Nanobody variants against a bacterial toxin

A phenylalanine on a strand of this bacterial toxin lay where two loops of the nanobody binder met, touched by a tyrosine from CDR1 and a leucine from CDR2. All structures and binding outcomes here came from computation, not measurement.

Target sequence: MKPINWNSDKNVALKIERGVSFEEVLVAISQGALLDVVIHPNEEKYQNQRIFIVRIRGYAYLVPFVETDGEIFLKTVIPSRNATKRYISKGKNNE

Starting nanobody: QLQLVESGGGLVQAGGSMRLSCAASGSIRYMRIGWHRQAPGKQRELVAAIILVATTYDDSVKGRFTISRDNTKNTVYLQMNSLKVEDTAVYYCARARRGSGIWDYWGQGTQVTVSS

The two are predicted to dock like this:
């Protein structure tokens, strides 16, 4: 089972600047709040990156990550108004 | 179309162990997969669930059951130890719809019978 890792200095910065943490992402995923997994839209620059779309406290966050054979490495946590509209405000038609 | 097939059930004495397998026809890497059980005359209940490295368990099985998965085999396991007669049930593997608590696809089930 692959571990999930992140840069500890980035996590501190996220807590201070955005009020969110990688630990909160893991808790949300474990509780069924992983809304989608998508390919990074800039595939040329970020070919091995995907994005977790995660609900935390009623809002959707984009969590870019890189997956290797040894780990899943979380890059950052970005609040998204567009993802919140698409994945949280959409109701029962979300398939 | 995803298919889930359970196996590994059978008859076991109380105090014994058994391992269930849930083989998926495709990748389960980012899916939330759960083991459920239904005893005669009772409603189906969630026993354990896994997504990525995160696991959850019903209180009645904590410390006795372990859910795990092997992404290279697209298989989820339920290791059941210290089995009790009340663990007797049909065990189902299911996939959760993303972002909800709704289990939208189910296997056909495997019978587990624990004798005293």
């Amino acid at each position: 089972m692959k571990p999930i890792n992140w840069n500890s200095d980035k996590n501190v910065a996220l807590k201070i600047e955005r009020g969110v943490s990688f630990e909160e992402v893991l808790v949300a995923i474990s509780q069924g709040a992983l809304l989608d997994v998508v390919i990074h839209p800039n595939e040329e620059k970020y070919q091995n990156q995907r994005i977790f779309i995660v609900r935390i406290r009623g809002y959707a966050y984009l969590v870019p990550f890189v997956e290797t054979d040894g780990e899943i490495f979380l890059k950052t946590v970005i609040p998204s108004r567009n993802a919140t509209k698409r994945y949280i405000s959409k109701g029962k038609n979300n398939e | 179309q995803l298919q889930l097939v359970e196996s590994g059930g059978g008859l076991v004495q109380a105090g014994g162990s058994m391992r269930l397998s849930c083989a998926a026809s495709g990748s389960i890497r980012y899916m939330r997969i759960g083991w459920h059980r239904q005893a005669p005359g009772k409603q189906r209940e969630l026993v354990a669930a896994i997504i990525l490295v995160a696991t959850t368990y019903d209180d009645s099985v904590k410390g006795r059951f372990t859910i795990s998965r092997d992404n290279t085999k697209n298989t989820v396991y339920l290791q059941m130890n210290s089995l009790k007669v009340e663990d007797t049930a049909v065990y189902y593997c299911a996939r959760a719809r993303r972002g909800s608590g709704i289990w939208d696809y189910w296997g056909q089930g495997t019978q587990v019978t624990v004798s005293s």

Numbering is sequential along each chain rather than by an antibody scheme. The phenylalanine was toxin F52, and its binder partners were Y30 and L52. CDR2 also covered the toxin's N-terminus and the helix bearing I29 and S30, while CDR3 ran alongside toxin L34 to D36. Each design was built on the best so far, the incumbent.

1. Introducing A54L+S100T into the binder greatly increased its predicted affinity. In CDR2, A54 had reached only toxin S30, whereas leucine also lay against I4, L26 and I29. In CDR3, S100 had grazed toxin G32, and threonine rested on N93. Binder R32 gained contacts with toxin S30 and G32, while L52 left toxin I29. Covering a hydrophobic patch with leucine was a plausible explanation, though the mutations were not separated. Both were carried forward.

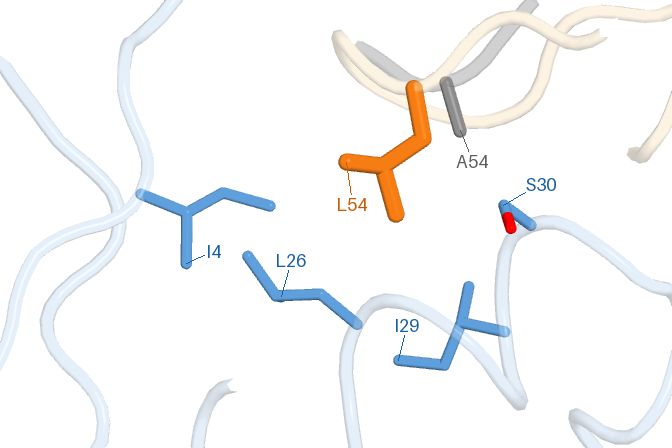
A54L, with the old side chain in gray, the new one in orange and toxin I4, L26, I29 and S30 in blue. In every panel, a dashed line is a polar contact in that particular model; only those that persist from model to model count as bonds in the text.

2. Upon R29E, the complex was predicted to form less readily. This CDR1 arginine had made a salt bridge with toxin E67, although it sat near the positive K2 and R50. Glutamate gave up the bridge and put a negative charge beside E67, which probably repelled it. The incumbent stayed.

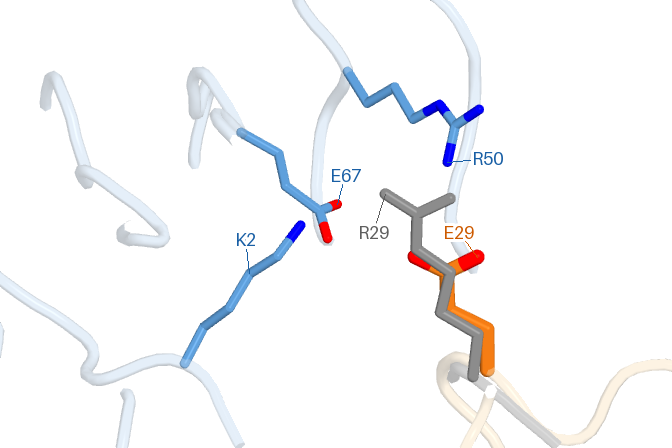
R29E beside toxin K2, R50 and E67.

3. In the R98Y variant, modelled recognition of the toxin was poorer. R98 in CDR3 had leaned on toxin L35, paired with D36 and made a backbone hydrogen bond to N93. Tyrosine lay across L34, L35 and D36 without either polar interaction, and binder Y30 gained contact with toxin R50. Packing apparently could not replace the charge pair, and arginine was kept.

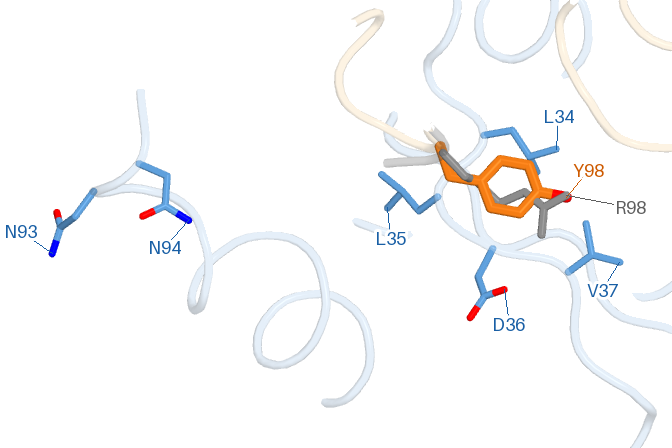
R98Y with toxin L34, L35, D36 and N93.

4. Introduced into the incumbent, R32Y+I51V produced a loss in predicted binding. R32 in CDR1 had hydrogen-bonded to the backbone of toxin S30 and touched G32. Tyrosine bonded instead to the backbone of I29, A33 and L34, and rested against I29, G32 and L34. In CDR2, shortening I51 to valine kept toxin I29 but lost L34. The tyrosine looked well accommodated, yet either mutation could have been responsible, and neither was retained.

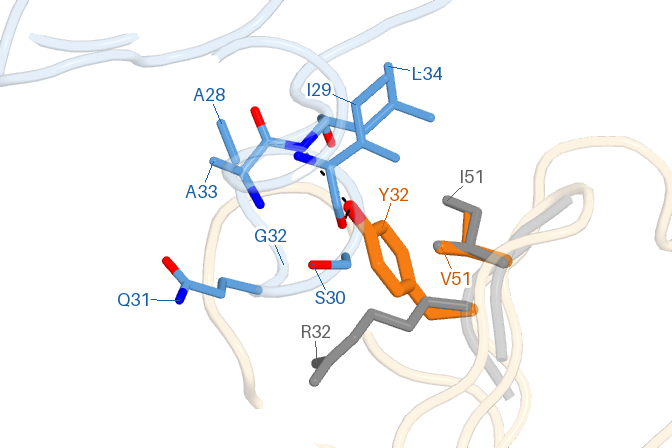
R32Y+I51V along the toxin segment from A28 to L34.

5. With R29I+L54Q installed, the nanobody was computed to be a far inferior binder. It could not be placed reliably on the toxin, so there were no new contacts to read. Isoleucine could not keep the salt bridge to toxin E67, and glutamine brought a polar group to the position facing I4, L26 and I29. Both were set aside.

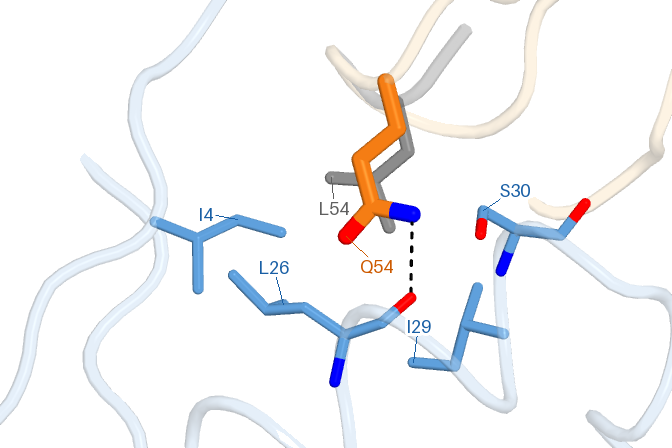
L54Q, from R29I+L54Q, with toxin I4, L26, I29 and S30.

6. The R32Q+L54Q variant's expected affinity was much lower than the incumbent's. Q32 preserved the hydrogen bond to the toxin S30 backbone but lost G32. Q54 bonded to the backbone of toxin L26 and touched L26 and S30, abandoning I4 and I29. New contacts by binder L52, V53 and R98 evidently did not compensate, and framework R69 left toxin M1. The pair was dropped.

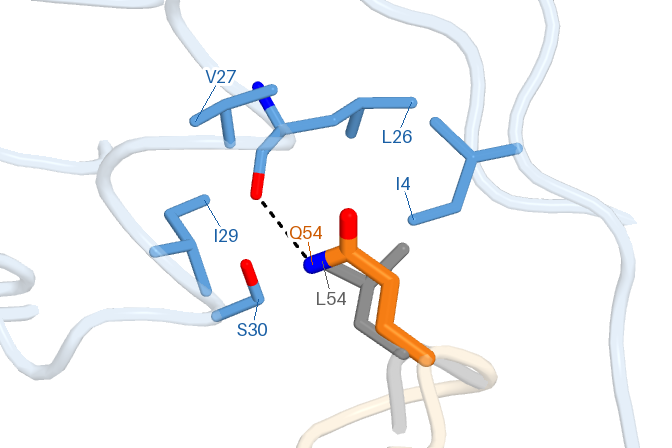
L54Q, from R32Q+L54Q, with toxin I4, L26, V27, I29 and S30.

7. Introducing L54Q alone sharply decreased predicted affinity. Glutamine again traded toxin I4 and I29 for a hydrogen bond to the L26 backbone. The binder shifted, its R32 leaving toxin G32 and its I50 and R69 leaving M1. This mutation was therefore enough for a large loss, presumably because an amide suited the hydrophobic patch poorly, and the effects of R29I and R32Q remained unknown. Leucine stayed.

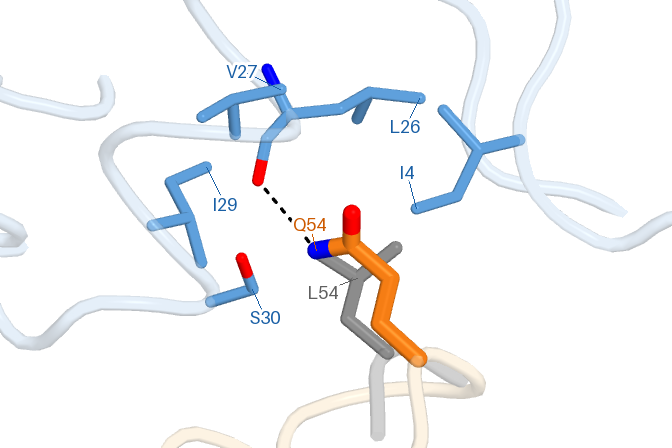
L54Q among toxin I4, L26, V27, I29 and S30.

8. Upon L54I+R97Q, the modelled complex formed far less readily. Isoleucine reached the same toxin residues as leucine. In CDR3, R97 had only brushed toxin N93, and glutamine found no lasting partner. Binder R32 lost toxin G32 and I51 lost L34, while V53 gained K2. Isoleucine's branching near the backbone might have disturbed CDR2, or the lost charge might have mattered, but the contacts did not explain so large a drop. Neither mutation was kept.

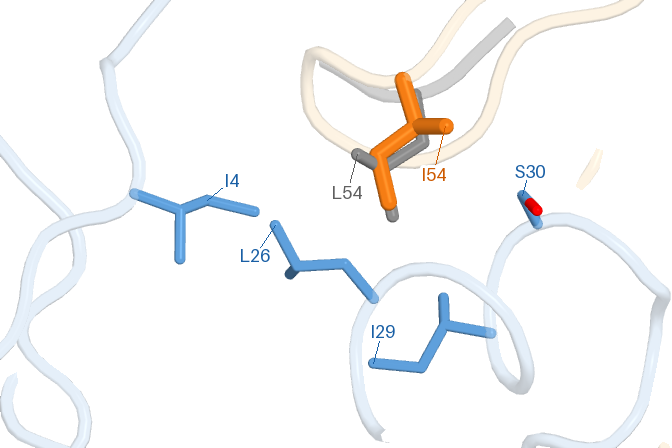
L54I against toxin I4, L26, I29 and S30.

9. In the V53H variant, predicted recognition was poorer. This CDR2 valine had nestled against toxin M1 and I4, whereas histidine touched only P3. Binder I50 and R69 also lost M1. The larger, more polar ring seemed to unsettle the packing around the toxin's N-terminus, and valine remained.

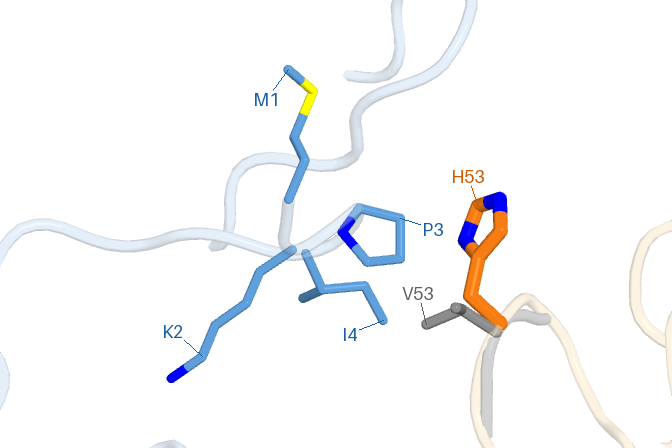
V53H beside toxin M1, K2, P3 and I4.

10. Placed in the incumbent, I50L produced a large loss in computed binding. I50 in CDR2 had contacted toxin M1, and the leucine variant had no dependable docked arrangement. Since these side chains share size and hydrophobicity, shape was the likely issue, perhaps in supporting the loop. Isoleucine was retained.

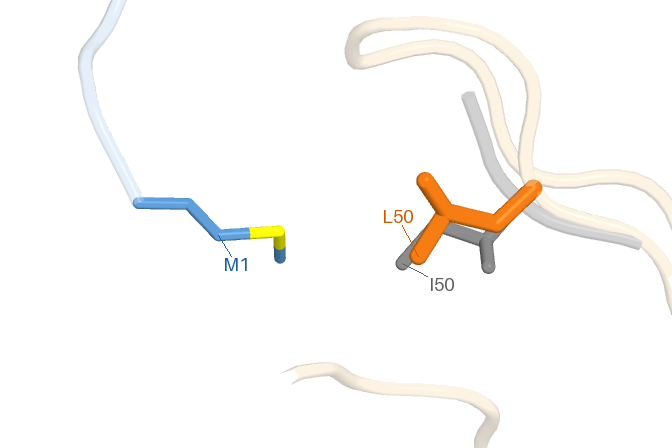
I50L near toxin M1, with the variant laid onto the earlier design's pose.

11. With I51L installed, the nanobody was predicted to be a much weaker binder. I51 had sat against toxin I29 and L34, where the helix gave way to a loop. With leucine, the binding orientation became uncertain. That suggested another close requirement for shape, though no new contacts could confirm it. The incumbent stood.

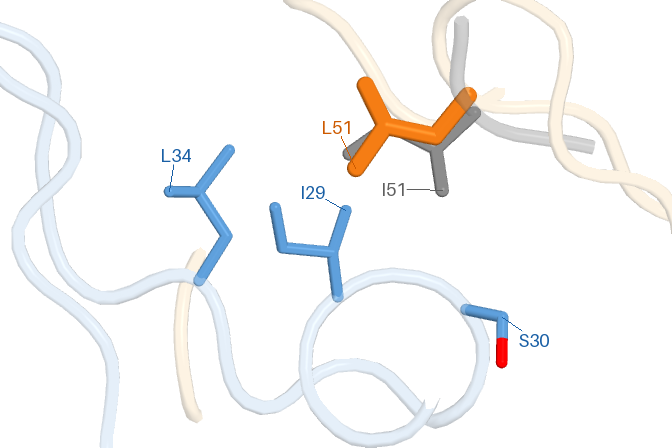
I51L with toxin I29, S30 and L34.

12. The R29H variant's predicted affinity was higher than the incumbent's. Histidine replaced the salt bridge to toxin E67 with a hydrogen bond and direct packing, and the like-charge approach to K2 and R50 disappeared. A mostly neutral ring probably suited this mixed patch, where arginine had met like charge on one side and glutamate on the other. R29H was carried forward.

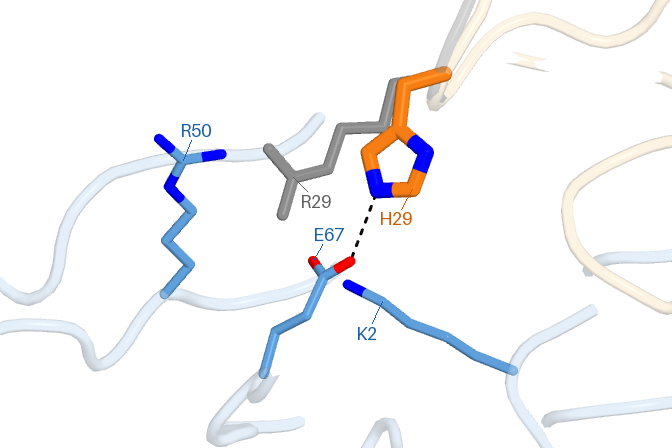
R29H beside toxin K2, R50 and E67.

13. Introducing T56Q decreased the binder's computed affinity. T56 in CDR2 had rested on toxin S30, while glutamine merely skimmed S30 and Q31. The compact threonine presumably fitted the end of the helix better than a long, flexible side chain, and it was kept.

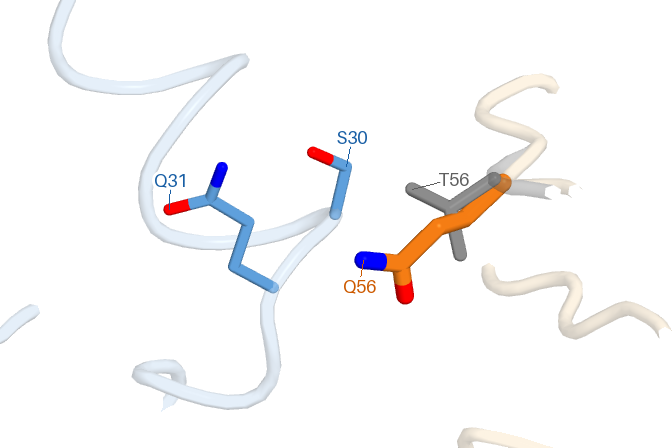
T56Q next to toxin S30 and Q31.

14. Upon R32L+G99S, the complex was expected to form far less readily, and no trustworthy arrangement emerged. Leucine could not supply arginine's hydrogen bond to the toxin S30 backbone. G99 in CDR3 had used its own backbone to bond with toxin R55 and with the backbone of G32 and L34, a close approach that serine might have hindered. Either change could have done the damage, and both were discarded.

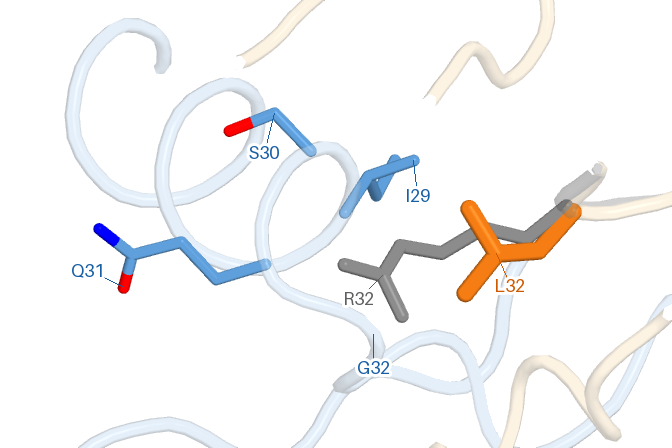
R32L near toxin I29, S30, Q31 and G32, with the variant laid onto the earlier design's pose.

15. In the R32E variant, modelled recognition was far poorer, again without a well-defined complex. Arginine had touched toxin G32 and bonded to the S30 backbone near the helix's C-terminal end. Such ends expose carbonyl oxygens, which likely favored a positive hydrogen-bond donor over a carboxylate. R32 stayed.

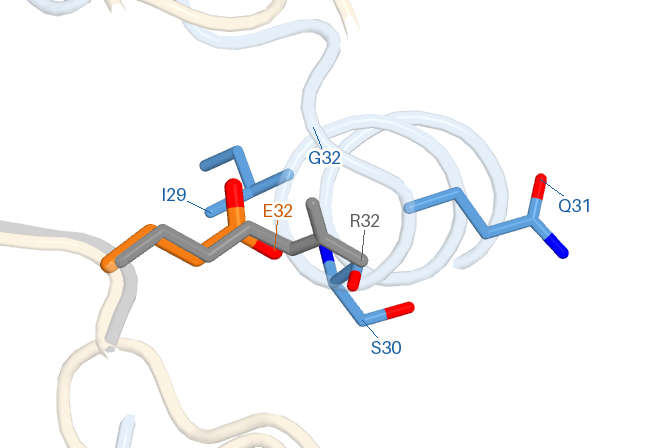
R32E near toxin I29, S30, Q31 and G32, with the variant superposed on the earlier design's pose.

16. Introduced into the incumbent, A96E produced a gain in predicted binding. A96 in CDR3 had made no consistent contact with the toxin, and glutamate only grazed G32. Binder G99 meanwhile lost its backbone hydrogen bond with toxin L34. These contacts did not account for the improvement. A96E was carried forward.

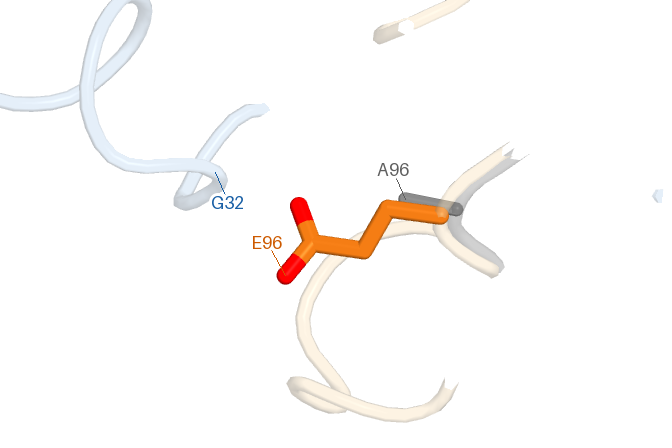
A96E beside toxin G32.

The best design overall was A54L+S100T+R29H+A96E. It was predicted to bind far better than the start, with a confidently modelled interface.

Final sequence: QLQLVESGGGLVQAGGSMRLSCAASGSIHYMRIGWHRQAPGKQRELVAAIILVLTTYDDSVKGRFTISRDNTKNTVYLQMNSLKVEDTAVYYCARERRGTGIWDYWGQGTQVTVSS

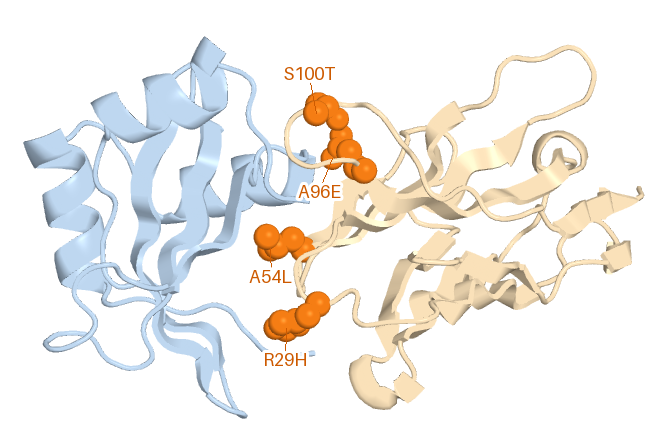
The whole final complex, with the toxin in pale blue, the binder in pale orange and the side chains that differ from the start as orange spheres.

Against this toxin, the predictions favored a closely fitted hydrophobic CDR2: I50 on toxin M1, I51 on I29 and L34, V53 on M1 and I4, and L54 across I4, L26 and I29, with compact T56 on S30. Binder Y30 and L52 held toxin F52, though neither was varied.

Around that core, they favored histidine at binder position 29 for toxin E67, arginine at 32 for the helix end and arginine at 98 for D36. Binder G99 supplied backbone hydrogen bonds but, like T100, was never tested alone, and E96 helped for reasons the contacts left open. The predictions argued against polar replacements at 53 and 54, leucine for isoleucine at 50 and 51, glutamate at 29 or 32, the longer glutamine at 56, and exchanging the salt bridge at 98 for aromatic packing.